The target is the ATP-binding protein of a NitT/TauT family transport system from Eubacteriales, or possibly one domain of it. Its site combines a largely hydrophobic stretch of helix with neighbouring loops that offer charged side chains and backbone groups.

Target sequence: MDIVIDNLSKSFQRQKVLDGFSHVFKEGSTTCIMGKSGSGKTTLLSILMGLSQPDSGKVTGLSEAKVSAVFQENRLCENLTAVLNVQMIAGERHEKDEIIACFQRIGIDVNDKKIVKEYSGGMKRRVAIVRALMAEFDVLIMDEPLKGLDEETKSDVVSLIKEYTKGKTVIMATHDGDEPGLFQAEVLTLSGKSEGIAPHPGSEIEKDRTNLGQR

The starting design, a 92-residue minibinder: FAKQFKKLLREMKKVAKQLQKEKGEDMDVVIELLDRIIAANGDDPDQLEIIAEMMEVYVAFKVGKNKKYAKKFKKIIKKMKKVVKKFRKALQ

This is the structural model for those sequences.
């Protein structure tokens, strides 16, 4: 099912962050939401994740979907192991050995006794990503999932994400211009100004004054 | 507030044991997870909130076919979220 955003607005302290925003995320597509810090990327994703309510407008197509998320914060149970953090979400869908193999593939050698609290920020990020990928979902929403990863690790994580999201709807925020190409993603650029550009007839995915859809 | 949260985790453990006894579901992993969370004895409202949210997802996945027990778990999770909200307010 397509995810339809209809005339969505959100303000904080009288500053409009989203102002009558409309877009359609097609089922099975991958979209990278681009924009500078403060452009509304995290606000939009928070609304889609159900963490925040818009001031006006609506989102359809998510109420019946299974949604998995990689939040801005890792949101891990820090007193549990990496495997247990994933097992809580994976349930019986994925065996322990498969979970361990995913971690090894992205450079984490898991230890049954080591708790996530002892991990580096980059390791915690990768645990959060594996947890989200091992959930049952139709739609994956990620807020800057690759931020802070080195290039070799990023390549491995991108490969894993693409494998587990085959045929799924993916929506992710980034401000790294190289990332849309890694996912063969459509680009949606948020400007951050309250005076947004009126949609053109025949333009369904861009509301920006510049065409950043070059891949 | 940590004590109130632990009481709710123990209540959830009792419901998991009841489900296992009545329906033959293997809840041993759930019980072990709850025991580990209880033993960690966290006082951090951010961590308690994360635990409640992850348990909500886990219950929907693991127990969702059994509407009676899913409802019992949801009630406990709602109470856990209320405890976290009160805890945050008390720290302001």
């Amino acid at each position: 099912m397509d995810i339809v955003i209809d005339n969505l607005s959100k303000s904080f302290q009288r500053q409009k962050v989203l102002d009558g925003f409309s877009h359609v995320f097609k089922e099975g597509s991958t979209t990278c939401i681009m924009g500078k810090s403060g452009s509304g990327k995290t606000t939009l994703l928070s609304i889609l994740m159900g963490l925040s309510q818009p001031d006006s407008g609506k989102v359809t197509g998510l109420s019946e979907a299974k949604v998995s998320a990689v939040f801005q914060e890792n949101r891990l149970c820090e007193n549990l192991t990496a495997v247990l953090n994933v097992q809580m979400i994976a349930g019986e869908r994925h065996e322990k050995d498969e979970i361990i193999a995913c971690f090894q593939r992205i450079g984490i050698d898991v230890n049954d006794k080591k708790i996530v609290k002892e991990y580096s920020g980059g390791m915690k990020r990768r645990v959060a990503i594996v947890r989200a990928l091992m959930a049952e979902f139709d739609v994956l929403i990620m807020d800057e999932p690759l931020k802070g990863l080195d290039e070799e690790t990023k390549s491995d994580v991108v490969s894993l994400i693409k494998e587990y999201t085959k045929g799924k709807t993916v929506i992710m925020a980034t401000h790294d211009g190289d990332e849309p190409g890694l996912f063969q993603a459509e680009v949606l650029t948020l400007s951050g100004k309250s005076e947004g550009i009126a949609p053109h007839p025949g333009s369904e995915i861009e509301k920006d004054r510049t065409n950043l859809g070059q891949r | 507030f940590a004590k109130q949260f632990k009481k709710l985790l123990r209540e959830m453990k009792k419901v998991a044991k009841q489900l296992q006894k009545e329906k033959g579901e293997d809840m041993d992993v759930v019980i072990e997870l709850l025991d580990r969370i209880i033993a960690a004895n966290g006082d951090d409202p951010d961590q308690l909130e994360i635990i409640a949210e992850m348990m909500e997802v886990y219950v929907a996945f693991k127990v969702g076919k059994n509407k009676k027990y899913a409802k019992k778990f949801k009630k406990i999770i709602k109470k856990m979220k209320k405890v976290v909200k009160k805890f945050r307010k008390a720290l302001q």

The binder faces the site mainly with its second and third helices. All structures here are computed, and every effect on binding is judged from a model's assessment of the predicted interface, with nothing measured. Each variant is built on and compared with the working design, meaning the best one so far.

Q: What does I50V, in the binder's third helix, do?

A: The variant performs about the same as the starting design in silico, so Ile50 stays. Isoleucine rests against the target's Arg75 and Leu76, while valine touches Arg75 and Cys77. Both are branched and hydrophobic, which probably explains why losing one carbon matters little.

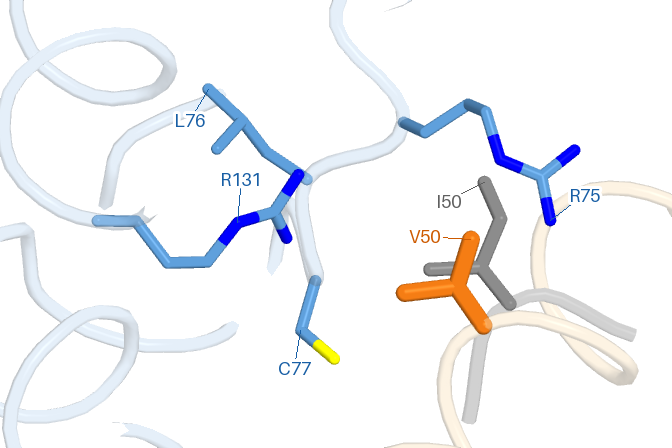
I50V beside target Arg75, Leu76 and Cys77, with the old side chain in gray, the new one in orange and target residues in blue. In every panel, a dashed line is a polar contact in that particular model; the text follows the consensus of the predictions, so the two can differ.

Q: How does Q47E, earlier in the same helix, fare?

A: It underperforms in silico and is dropped. The binder's Gln47 hydrogen-bonds to the backbone of target Leu76 and Glu78 and lies against Glu78. With glutamate, the model cannot place the binder reliably. Glutamate has a similar shape but lacks the amide's hydrogen-bond donor and would bring negative charge near Glu78, and either could hurt.

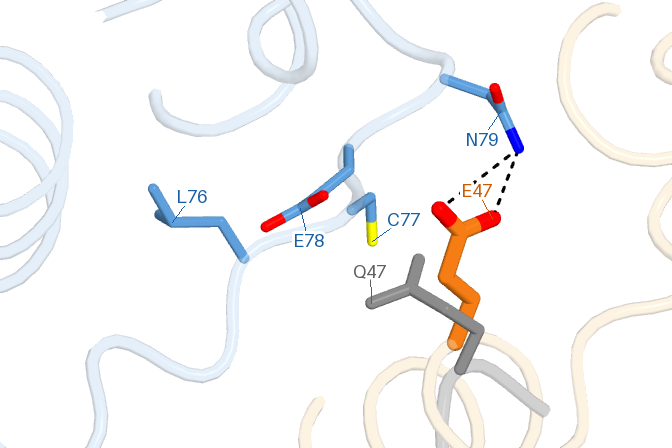
Q47E with target Leu76, Cys77, Glu78 and Asn79.

Q: What follows from F61N, near the end of the third helix?

A: This variant outperforms the starting design by a wide margin in silico and becomes the working design. Phenylalanine leans on target Gly91 and Arg93, whereas asparagine hydrogen-bonds to the backbone of target Ile89. Elsewhere, binder Arg36 gains a hydrogen bond to the backbone of target Asp112. A small amide seems to suit the polar end of the target's helix better than an aromatic ring.

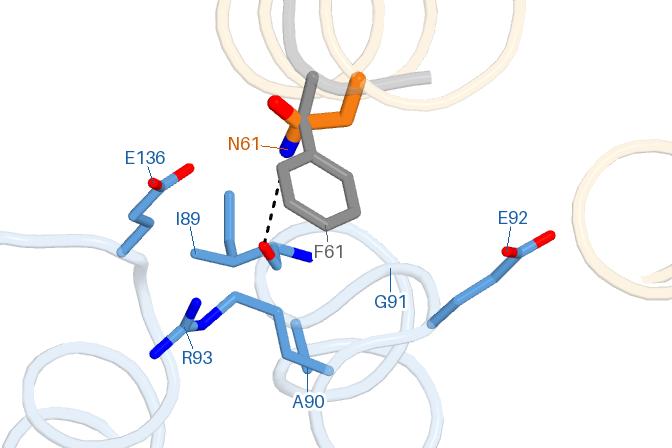
F61N with target Ile89, Gly91, Glu92 and Arg93.

Q: What happens when Q47F puts a ring in the third helix?

A: In silico it underperforms severely, and Gln47 is retained. Glutamine's bonds to the backbone of target Leu76 and Glu78 are impossible for a phenylalanine side chain, and no dependable binding arrangement emerges. Hydrophobic bulk appears to be a poor substitute for those bonds.

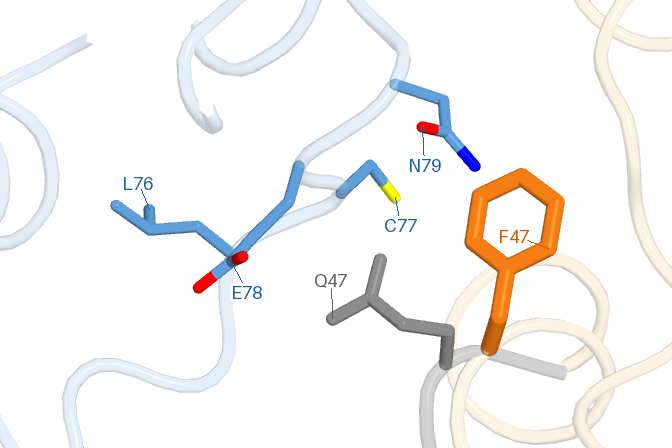
Q47F alongside the target stretch from Leu76 to Asn79.

Q: How does R36H, in the second helix, compare?

A: The substitution underperforms in silico and is set aside. Like arginine, histidine contacts target Leu80 and Leu84, but it makes no hydrogen bond to the backbone of target Asp112, presumably because it is too short. Binder Ile50 also loses touch with target Leu76.

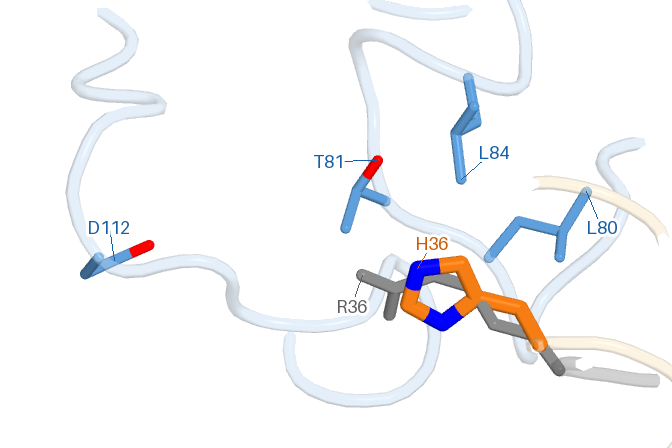
R36H with target Leu80, Leu84 and Asp112.

Q: What about V29N in the second helix together with Y58L in the third?

A: The pair underperforms in silico, so neither is kept. Binder Val29 touches target Gln87, while asparagine finds no lasting partner. Binder Tyr58 lies against target Met88, which leucine only grazes. Binder Arg36 also loses target Leu80 and Asp112, and binder Met55 loses Met88. Thinner cover over Met88 is a plausible cause, though the two substitutions cannot be judged separately.

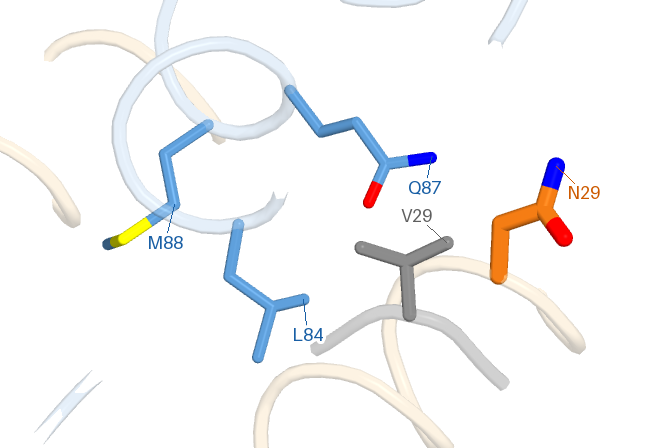
V29N with target Leu84, Gln87 and Met88.

Q: What comes of combining V30Y in the second helix with M54S in the third?

A: This combination greatly underperforms in silico and is discarded. Binder Met54 reaches target Cys77, Asn85 and Met88, whereas serine just brushes Cys77 and Met88. Tyrosine loses even the faint contact that binder Val30 has with Met88. The binder shifts, its Leu33 and Arg36 leaving target Leu80 and its Met55 leaving Met88. Removing a long hydrophobic side chain may hollow out the interface, but the tyrosine could also contribute.

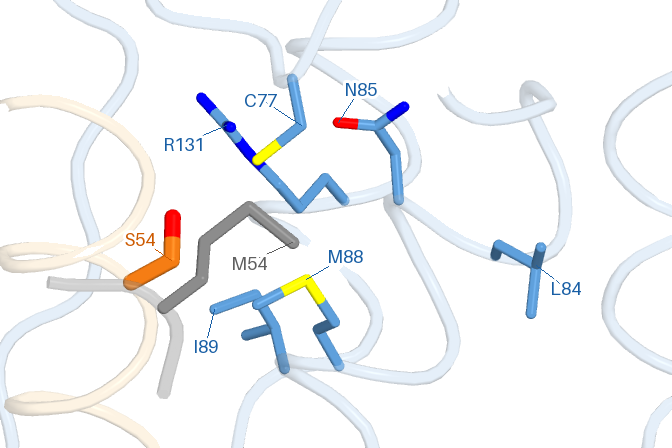
M54S with target Cys77, Asn85, Met88 and Ile89.

Q: What is the effect of I37L in the second helix plus G42L in the following loop?

A: Together they outperform the working design in silico, and both are carried forward. Binder Leu37 keeps isoleucine's contact with target Leu80, and binder Leu42 lightly touches target Asn79, where glycine has no stable contact. Binder Val30 now settles against target Met88, and binder Met54 trades target Asn85 for Leu80. The gain may come from this rearranged hydrophobic packing, but neither substitution can take the credit alone.

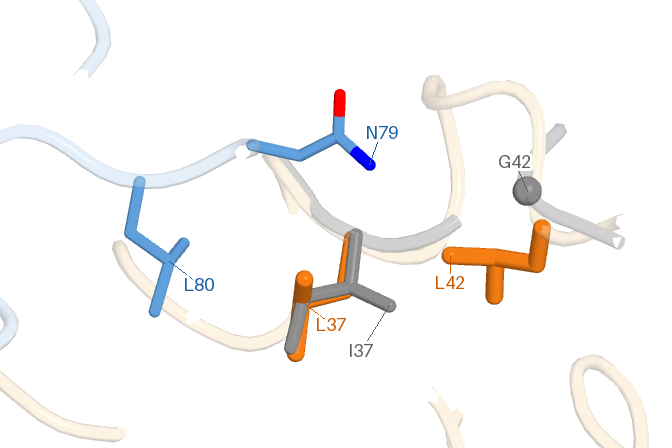
I37L and G42L with target Asn79 and Leu80.

Q: How do V30I in the second helix and N66H in a loop perform?

A: They roughly match the working design in silico and are not adopted. Isoleucine loses valine's contact with target Met88, and binder position 66 has no consistent target contact with either residue. Binder Met54 switches back from target Leu80 to Asn85. These particular contacts can apparently change at little cost, so they may not explain the previous gain.

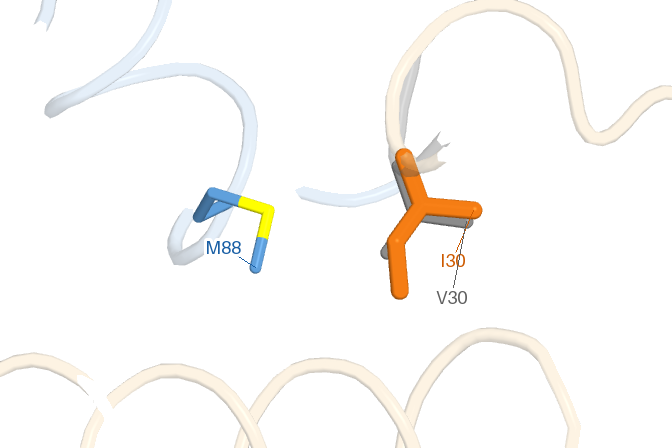
V30I with target Met88.

Q: How does V29L in the second helix fare with I50F in the third?

A: The variant underperforms heavily in silico and is dropped. Binder Leu29 keeps valine's contact with target Gln87 and adds Met88. Binder Ile50 touches target Arg75 and Cys77, while phenylalanine retains only Arg75. The ring may be too bulky for a place that accepts isoleucine or valine, although the leucine may share the blame.

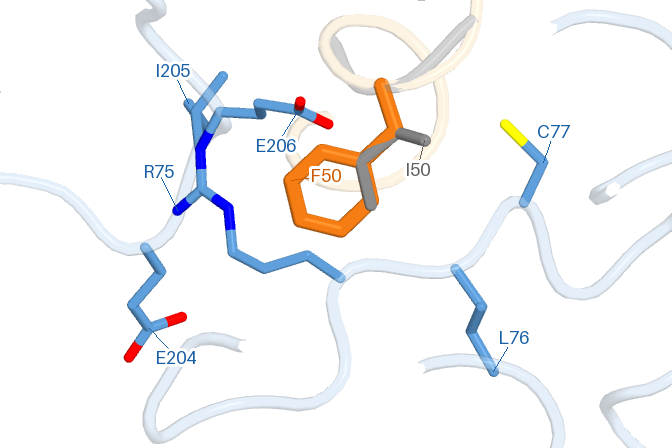
I50F with target Arg75, Leu76 and Cys77, the old binder overlaid on the new pose.

Q: What does the charge reversal K62E do in the third helix?

A: The result is essentially a tie in silico, and Lys62 remains. Lysine forms a salt bridge with target Glu92. Glutamate sits close to that like charge, but it touches target Gly91 and pairs with target Arg93. Because this loop offers both charges, the new attraction may offset what is lost.

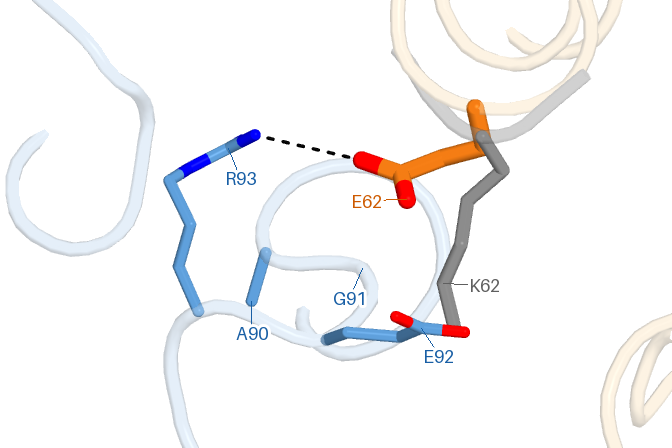
K62E with target Gly91, Glu92 and Arg93.

Q: What happens with the second-helix neighbours R36K and L37F?

A: In silico they underperform by a large margin, and neither is retained. Lysine still contacts target Leu80 and Leu84 and makes a backbone hydrogen bond with Asn79, but arginine's bond to target Asp112 is gone. Phenylalanine extends leucine's contact with Leu80 to target Cys77 and Asn79. Binder Val29 and Val30 lose target Gln87 and Met88, binder Leu33 gains Leu84, and binder Met54 swaps Leu80 for Asn85. The missing bond, the ring's bulk or both may be responsible.

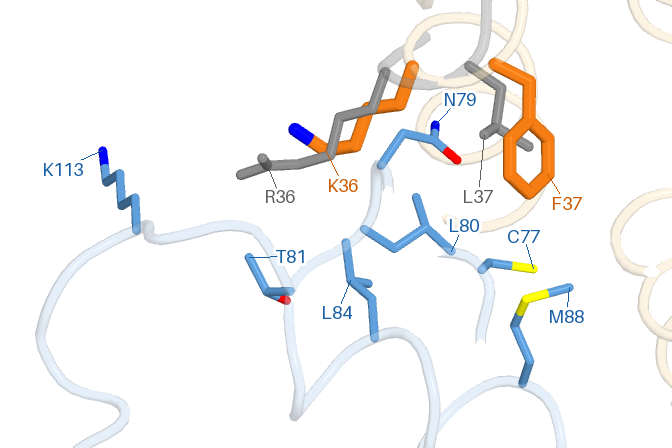
R36K and L37F with target Cys77, Asn79, Leu80 and Leu84.

Q: What does D26G do in the loop before the second helix?

A: Performance is about level in silico, so Asp26 stays. Neither aspartate nor glycine holds a contact with the target, which fits a position outside the interface.

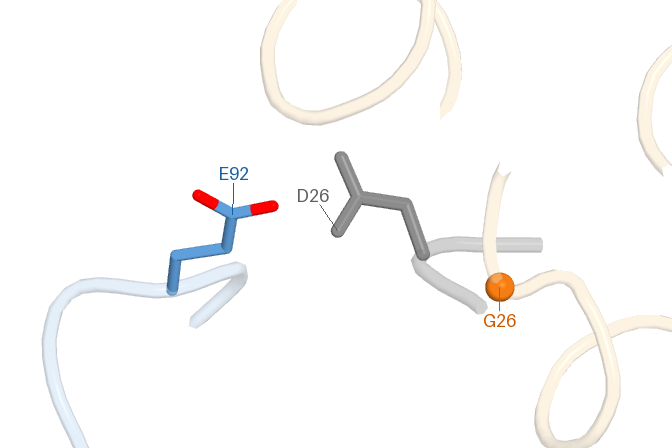
D26G with target Glu92.

Q: How do M54I and K62L, both in the third helix, compare?

A: They underperform sharply in silico and are rejected. Binder Met54 contacts target Cys77, Leu80 and Met88, whereas isoleucine meets Phe71, Met88 and Ile89. Leucine gives up lysine's salt bridge with target Glu92 and scarcely reaches Met88. The binder moves: its Glu53 and Val57 meet target Leu51, its Leu33 and Arg36 leave Leu80, and its Val30 leaves Met88. Branched isoleucine may fit less well than flexible methionine, but its effect is not isolated.

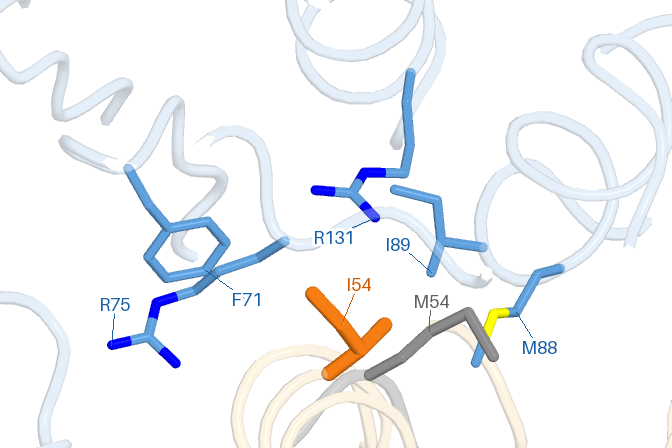
M54I with target Phe71, Met88 and Ile89, the old binder overlaid on the new pose.

Q: What is the effect of Q47S in the third helix?

A: Serine strongly underperforms glutamine in silico and is not kept. The bonds to the backbone of target Leu76 and Glu78 disappear, with no stable contact replacing them. Binder Val30 loses target Met88, and binder Arg36 and Met54 lose target Leu80. Taken with glutamate and phenylalanine, this suggests that the position needs both reach and a hydrogen-bond donor.

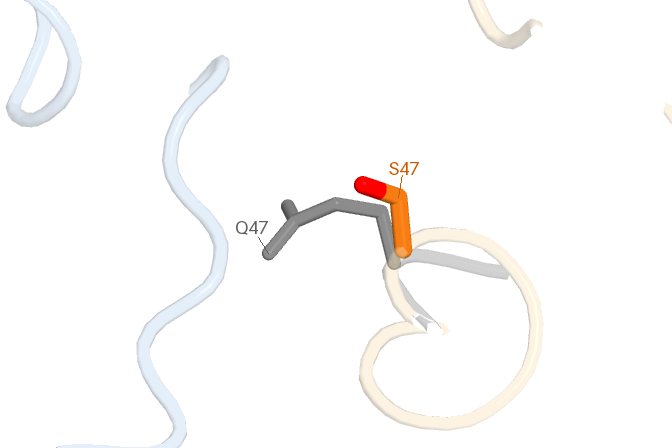
Q47S, with the old binder overlaid on the new pose and no target residue near enough to draw.

Q: What comes of L33A in the second helix?

A: It outperforms the working design in silico and is adopted. Leucine contacts target Leu80 and Met88, while alanine keeps only Leu80, and binder Arg36 loses target Leu84. These losses do not explain the gain, although a smaller side chain might relieve crowding.

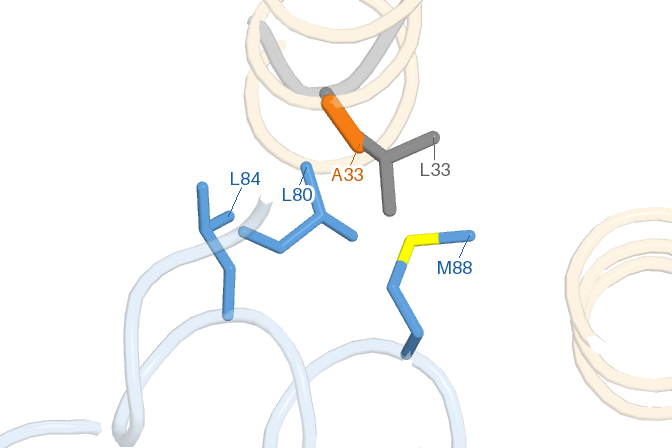
L33A with target Leu80, Leu84 and Met88.

The best design overall carries L33A, I37L, G42L and F61N. It far outperforms the start in silico, and its interface is predicted with confidence.

Final sequence: FAKQFKKLLREMKKVAKQLQKEKGEDMDVVIEALDRLIAANLDDPDQLEIIAEMMEVYVANKVGKNKKYAKKFKKIIKKMKKVVKKFRKALQ

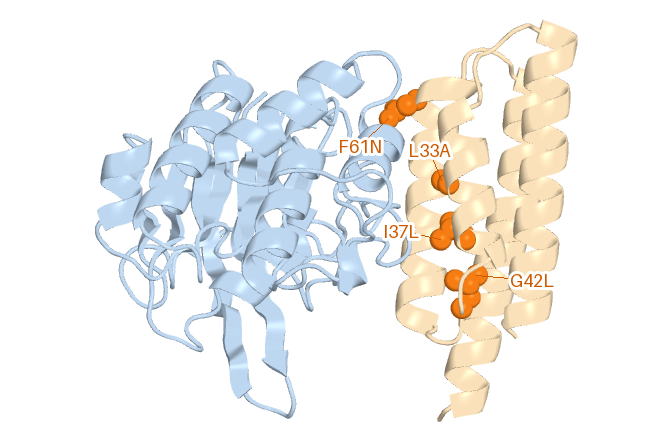
The final complex, with the target in pale blue, the binder in pale orange and side chains that differ from the start as orange spheres.

For this target, the predictions favor a hydrophobic centre flanked by hydrogen bonds to the target's backbone. Those bonds come from binder Gln47 to target Leu76 and Glu78, binder Asn61 to target Ile89, and binder Arg36 to target Asp112. In the centre, the favored binder has flexible Met54 against target Cys77, Leu80 and Met88, Met55 and Tyr58 over target Met88, small Ala33 and aliphatic Leu37 on target Leu80, and isoleucine or valine at position 50. At the edge, binder Glu53 pairs with target Arg75, and binder position 62 accepts either lysine or glutamate.

The predictions argue against an acidic, aromatic or short side chain at binder position 47, histidine at 36 and phenylalanine at 61. Rings at binder positions 30, 37 and 50, and replacements for its Met54 or Tyr58, also look unfavorable, though that evidence comes only from paired substitutions.